# Interface replacements in a minibinder against a clostridial amidase

The target was a permuted papain-like amidase of the YaeF/Yiix C92 family, from Clostridia.

Target sequence: MEQENKKVVTVFLTRYHSTFSDFIYYATGRGYTHASIAIDDENEYYYSFNIKGFRKEYPKRHKRRDKKSIIYRLSVSADSYEKIVKRIQEIDQNKEKFHYSRLGVLLCLLHIPARFKNRYFCSQFVTELLQLTGEIELDKSASLYLPNELPALLERQQCLCGIVWDSV

Starting minibinder: QLPYESVLIAVRNVKTGRIKGVLVPALEPIMTSYVRYDDGVLVELTVDFEKGTVTPTIKSKDPDARVELTPVFKKRPQ

A model of the two together, with the target as the first chain:
Amino acid sequence: MEQENKKVVTVFLTRYHSTFSDFIYYATGRGYTHASIAIDDENEYYYSFNIKGFRKEYPKRHKRRDKKSIIYRLSVSADSYEKIVKRIQEIDQNKEKFHYSRLGVLLCLLHIPARFKNRYFCSQFVTELLQLTGEIELDKSASLYLPNELPALLERQQCLCGIVWDSV
Amino acid sequence: QLPYESVLIAVRNVKTGRIKGVLVPALEPIMTSYVRYDDGVLVELTVDFEKGTVTPTIKSKDPDARVELTPVFKKRPQ
């Protein structure tokens, strides 16, 4: 690399209680049920998909029924960071064309890899963005990662530069 | 080589009593990390792996916001 200017991307994992999140929680042996990604310096907001589509989420302003959460920080090249930023901008500028992938979640639970045009579930979206970096090693299709599988994935990555969790 | 391979930091919000754990690996001599609390307090943690220190910088609308740090540095095996 001609320039080594590192940037940080942040993955936020939470356990929210909703009808759909509860289904995922119990079907997958419990753990985190939602995944989102931040690219801003202070991590004020996070991008993800939920049943309403593409969302810019503000976790400090949301009512959370369960305070269990964890943050993973990844140090990536400036080029890798820009790929993530450009993809988020593309989706945000065309958000009416992008939808939540309920079928994708079902197929993921059945261990069937699948990718549908302009449709994502939360952890698929986060994992595919990370995959753009070329710095994240996957052992299966990004469409096969649920939120509760992301800790093990992220903790083995060489670019991991921080973990933050609630202790009390 | 740096003397430490990582640091584990307990960060306590003095006003609320909430504690967050932070793990920072020594990828570079100076590393930064952030902690955000539900009350809007943001803490930037600057870790110096050569000196074995952690310095907080608090950003909050509350000028009296404070945190207490308990860092535990892990020595690099020789």
């Amino acid at each position: 690399m001609e320039q080594e200017n590192k940037k940080v991307v942040t993955v936020f994992l939470t356990r929210y209680h909703s009808t759909f999140s509860d289904f995922i929680y119990y079907a997958t042996g419990r753990g985190y049920t939602h995944a989102s990604i931040a690219i801003d310096d202070e991590n004020e907001y996070y991008y993800s998909f939920n049943i309403k589509g593409f969302r810019k989420e503000y976790p400090k302003r949301h009512k959370r029924r369960d305070k269990k959460s964890i943050i993973y920080r990844l140090s990536v090249s400036a080029d890798s960071y820009e790929k993530i930023v450009k993809r988020i901008q593309e989706i945000d500028q065309n958000k009416e064309k992008f939808h939540y992938s309920r079928l994708g979640v079902l197929l993921c639970l059945l261990h069937i890899p699948a990718r549908f045009k302009n449709r994502y579930f939360c952890s698929q979206f986060v994992t595919e963005l990370l995959q753009l970096t070329g710095e994240i090693e996957l052992d299966k299709s990004a469409s096969l990662y649920l939120p509760n599988e992301l800790p093990a994935l992220l903790e083995r990555q060489q670019c991991l530069c921080g973990i933050v969790w609630d202790s009390v | 080589q740096l003397p430490y391979e990582s640091v584990l930091i307990a960060v306590r919000n003095v006003k609320t009593g909430r504690i967050k754990g932070v793990l920072v690996p020594a990828l570079e001599p100076i590393m930064t990390s952030y902690v955000r609390y539900d009350d809007g307090v943001l803490v930037e943690l600057t870790v110096d792996f050569e000196k074995g220190t952690v310095t907080p910088t608090i950003k909050s609308k509350d000028p009296d916001a404070r945190v207490e740090l308990t860092p535990v540095f892990k020595k690099r095996p020789q």

All structures and binding effects described here were predicted by computation, not measured.

## Strand 3 and the target's E42 loop

The first variant combined S33->T, K59->R and D64->N, and ranked better than the starting design. On binder strand 3, T33 kept the hydrogen bond to target R73, while R59 on strand 5 kept the salt bridge to target E42. Loop position 64 made no lasting contact in either form. The contacts did not explain the gain, although threonine generally suits strands better than serine. This variant became the incumbent.

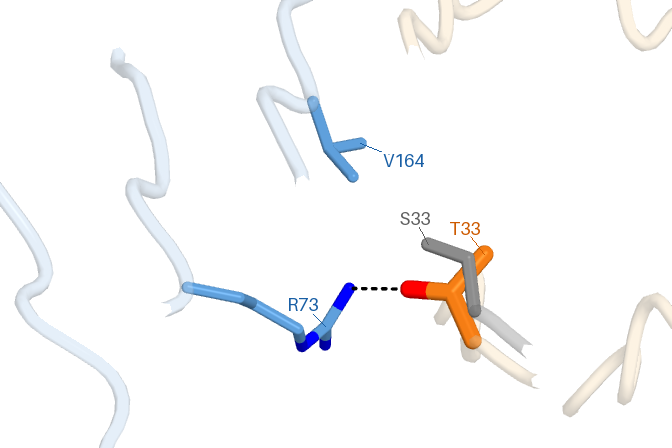
S33->T beside target R73 and V164, with the old side chain in gray, the new one in orange and target residues in blue. Each close-up shows one of several predicted models, with close polar atoms joined by dashes; a bond that most other predictions lack is treated as absent in the text.

L27->V, R36->K and L42->Y together brought a large predicted loss. Binder loop residue L27 had rested against target C161, whereas the shorter valine only grazed target L160. Binder K36 retained the hydrogen bond to the target E42 backbone but sat near the like charge of target K60, and Y42 on strand 4 found no stable partner. Binder Y34 and R59 also lost their contacts with target E42. Poorer packing and charge repulsion may both have contributed.

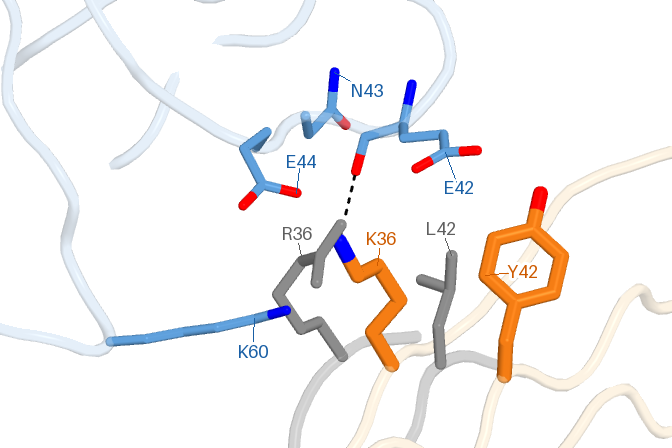
R36->K and L42->Y with target E42, N43, E44 and K60.

## Strand 2, its neighbors and the target's C-terminal strand

The variant carrying G21->V, V22->W and Y34->W ranked far worse than the incumbent. On strand 2, G21 had paired its backbone with target W165 and V22 had lain against target V164. Binder Y34 had contacted target D41, E42 and R73. The variant could not be placed reliably on the target, possibly because the added bulk obstructed strand pairing.

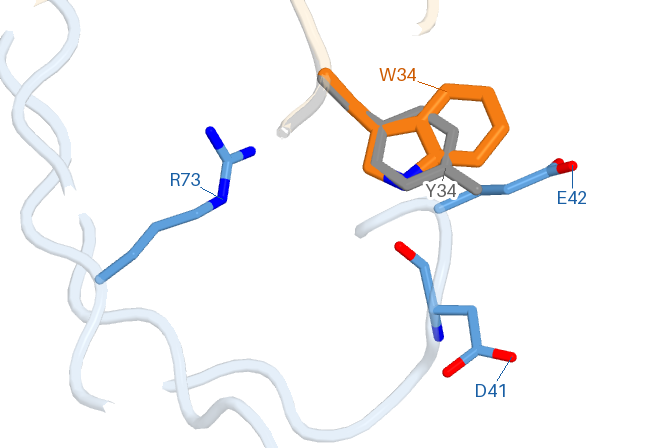
Y34->W overlaid on the earlier design's pose, near target D41, E42 and R73.

K20->Y, L27->W and Y34->N were predicted to be severely damaging. Binder Y20 lay along target V164, W165 and D166 but gave up the lysine's salt bridge to D166. Binder W27 left target C161 for Q158 and the L160 backbone. Binder N34 hydrogen-bonded to target R73 without covering D41 and E42, and the salt bridge from binder R59 disappeared. The new aromatic contacts apparently did not compensate for those lost.

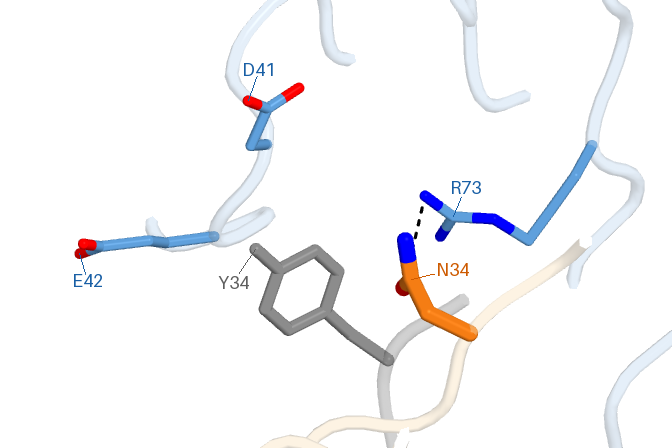
Y34->N with target D41, E42 and R73.

With I19->V, V22->T and V35->K, the design underperformed badly in silico. Binder I19 had paired its backbone with target S167, while V22 and, marginally, V35 had touched target V164. No dependable binding mode emerged. A hydroxyl and a charge beside that nonpolar target residue were plausible liabilities.

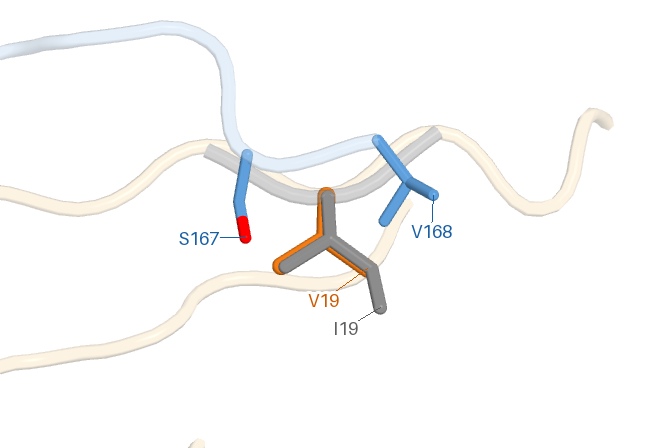
I19->V superimposed on the earlier pose, beside target S167 and V168.

K20->E, R36->L and R59->M were expected to hurt greatly. The variant's position on the target was uncertain, but the incumbent's contacts suggested a reason. Binder K20 and R59 had formed salt bridges with target D166 and E42, and R36 had bonded to the E42 backbone and leaned on target E44. The replacements removed positive charge facing these acidic residues and put a negative one where it could repel D166.

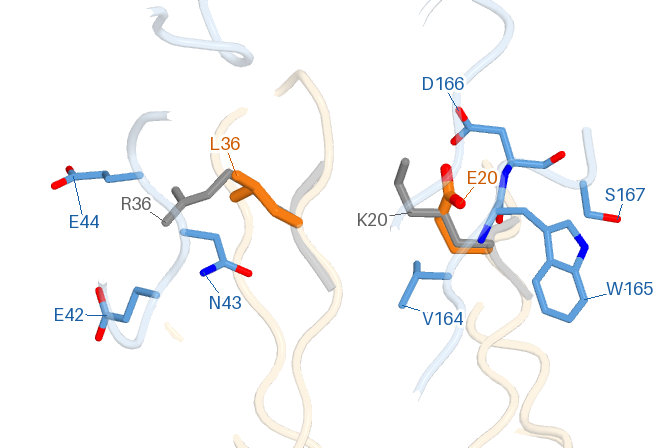
R36->L and K20->E laid onto the earlier pose, with target E42 to E44 and V164 to S167.

A large predicted loss followed R18->W, P29->L and R59->N. Binder position 18 shifted its contact from target V168 to S167, and loop position 29 remained without a regular partner. The short, neutral N59 could not keep the salt bridge to target E42, and binder Y34 also came away from that residue. Losing this anchor was a likely contributor, though it was not tested alone.

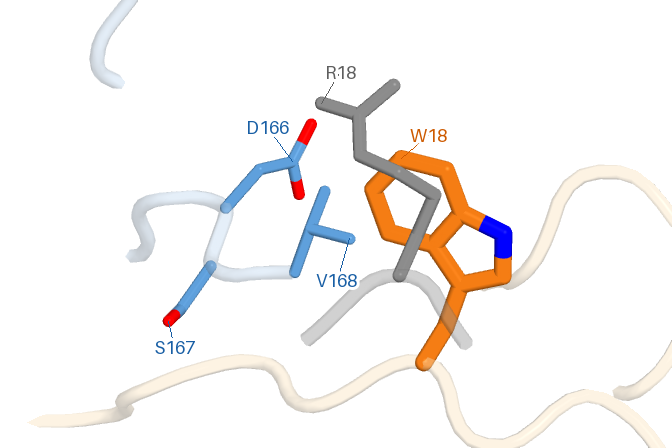
R18->W with target D166, S167 and V168.

V22->A, E28->L and M31->I ranked far below the incumbent. Binder E28 and M31 had only brushed target Q3 and C161, respectively, whereas V22 had sat against target V164. Alanine would cover less of that surface, but without a trustworthy model of the complex the cause stayed unresolved.

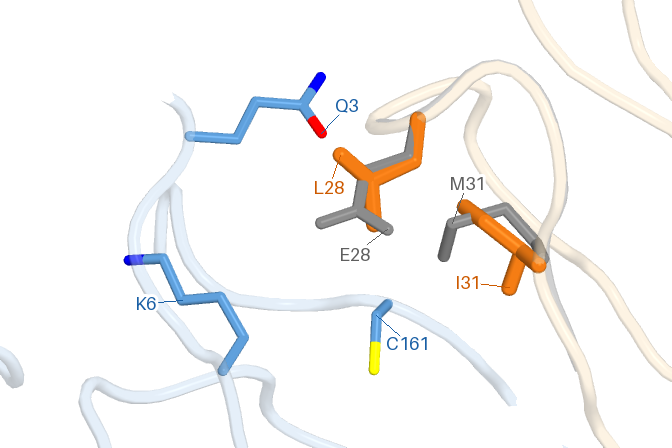
E28->L and M31->I overlaid on the earlier pose, near target Q3, K6 and C161.

Combining K20->Y, V22->D and L42->R was predicted to be highly damaging. This variant also lacked a well-defined placement. Binder L42 had no persistent contact to lose, so the likelier causes lay on strand 2, where tyrosine removed the charge partner of target D166 and aspartate offered a carboxylate to nonpolar target V164.

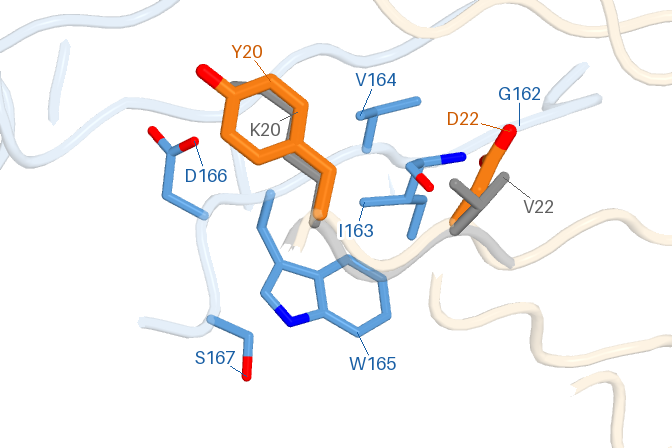
K20->Y and V22->D laid onto the earlier pose, along target G162 to S167.

## Strand ends and loops near target C161, S167 and R64

P25->K, E28->G and P29->A outperformed the incumbent in silico. At the end of strand 2, P25 had simply rested on target C161. Binder K25 contacted both target L160 and C161 and added backbone-to-backbone hydrogen bonding with C161. Proline lacks an amide hydrogen, so its removal plausibly let the strand pairing extend. Binder positions 28 and 29 made no stable contacts afterward, although an effect through loop shape could not be excluded. This variant became the incumbent.

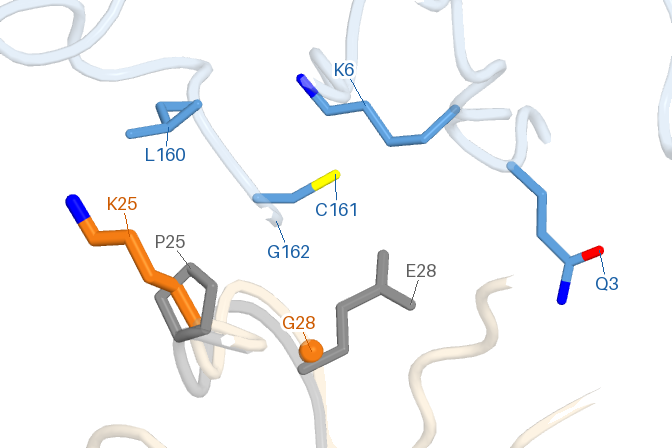
P25->K and E28->G with target Q3, K6, L160, C161 and G162.

I19->A, R36->N and D38->L were predicted to be tolerated, ranking about level with the incumbent. Binder A19 kept a backbone hydrogen bond to target S167 but lost the packing against S167 and V168. Binder N36 still bonded to the target E42 backbone, while L38 gave up a salt bridge to target R64. New links from binder R18 to target D166 and from binder Y37 to the target N43 backbone may have offset these losses. The replacements were not carried forward.

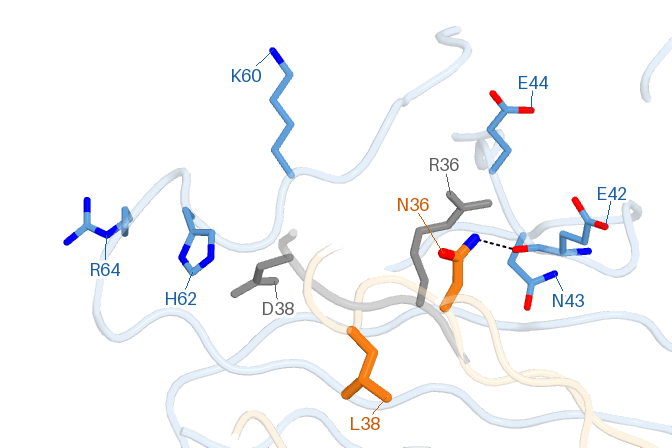
R36->N and D38->L with target E42, N43, K60 and R64.

The set I19->V, V22->L and L27->Y ranked far worse. Binder V19 and L22 preserved their predecessors' contacts. Binder Y27 still touched target C161, and also reached S75, C159 and the Q158 backbone. These contacts did not account for the result, although the larger residues at 22 and 27 may have fitted less comfortably.

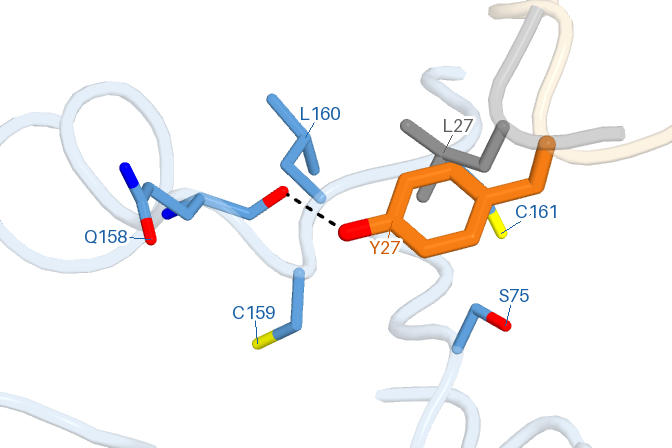
L27->Y with target S75 and Q158 to C161.

For I19->F, V22->T and D38->N, the predicted loss was large. Binder F19 stayed on target S167 but no longer held V168. Binder T22 remained against target V164 and added a hydrogen bond to the I163 backbone. Neutral N38 exchanged the salt bridge to target R64 for glancing contacts with target K60 and K63. Because similar losses at 19 and 38 had been tolerated earlier, suspicion fell on the polar threonine or the bulky phenylalanine.

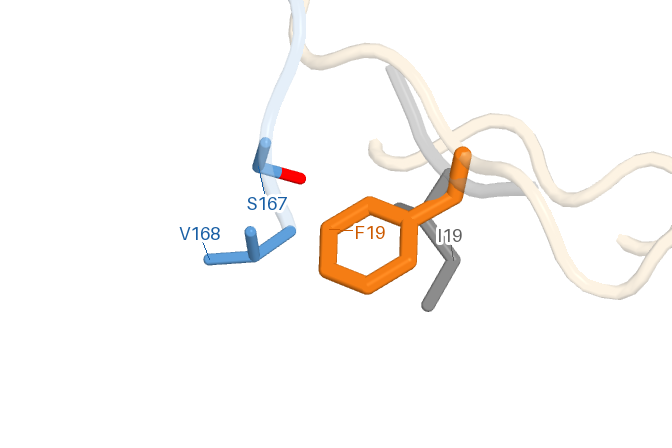
I19->F beside target S167 and V168.

I19->L, K25->H and D38->S were expected to hurt. Binder H25 reproduced the lysine's contacts, consistent with the backbone bond to target C161 not requiring lysine. However, binder L19 lost its hold on target V168, and S38 lost the bridge to target R64. No new contacts appeared elsewhere to compensate, which may explain the decline.

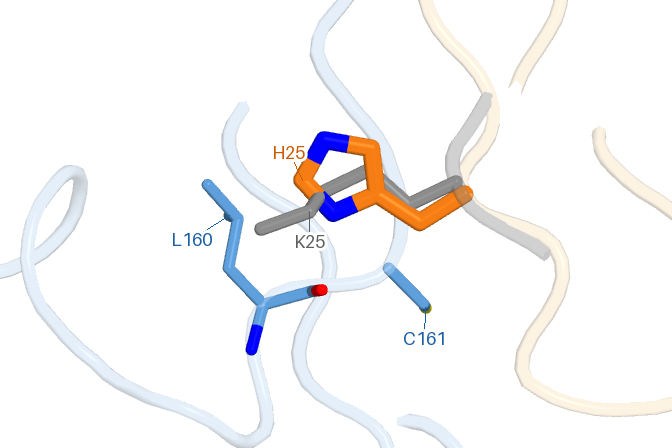
K25->H beside target L160 and C161.

The variant with I19->A, Y34->E and R36->Y underperformed in silico. Binder A19 only skimmed target D166 and S167. Binder E34 formed a salt bridge with target K60 and a backbone hydrogen bond to R73, and binder Y36 also turned to K60. Both left target E42, as did binder L42 and R59, suggesting that K60 was a poor substitute for the acidic loop.

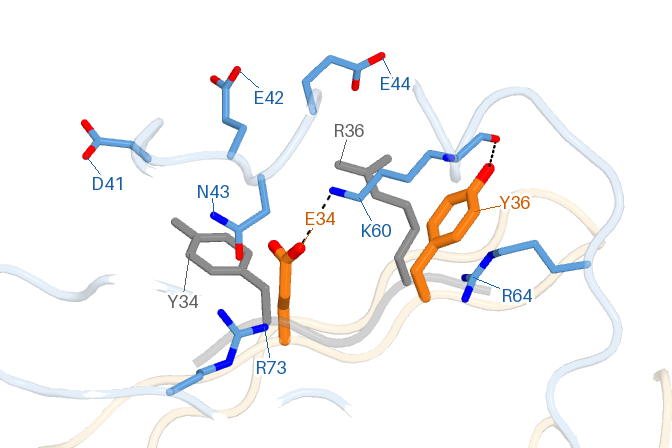
Y34->E and R36->Y with target D41, E42, K60 and R73.

## The whole interface

The best design carried S33->T, K59->R and D64->N together with P25->K, E28->G and P29->A. It ranked far better than the start, and its interface was predicted with confidence.

Final minibinder: QLPYESVLIAVRNVKTGRIKGVLVKALGAIMTTYVRYDDGVLVELTVDFEKGTVTPTIRSKDPNARVELTPVFKKRPQ

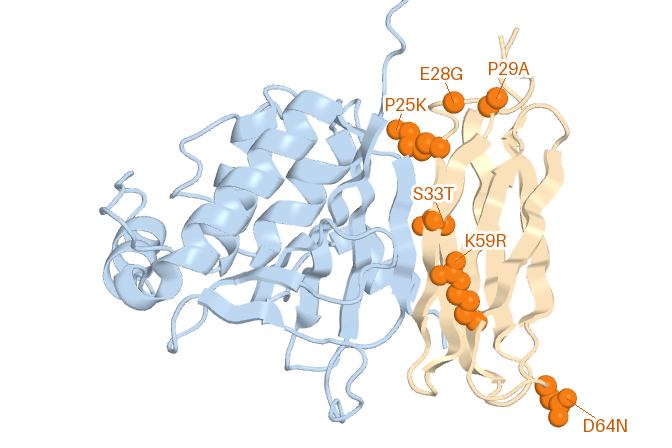
The final complex, with the target in pale blue, the binder in pale orange and side chains that differ from the start as orange spheres.

The predictions favored a binder strand paired along the target's C-terminal segment through the backbones of I19, G21, L23 and K25, with a non-proline residue at 25. They also favored moderately sized hydrophobic side chains: binder V22 on target V164, L8 and L23 on target W165, and L27 and M31 on target C161. Every variant that altered binder K20, V22 or L27 ranked far worse, though always alongside other replacements. Position 19 accepted alanine in one combination.

Around that strand, the preferred side chains were positive at binder 20 and 59, for target D166 and E42, and hydroxyl-bearing at 33, for target R73. Tyrosine at 34 and a hydrogen-bond donor at 36 suited the target's acidic loop, while an acid at 38 matched target R64 but was not always needed. The predictions argued against removing the positive charges at 20 and 59, changing size or polarity at 22 and 27, and trading contacts with target E42 for new ones elsewhere.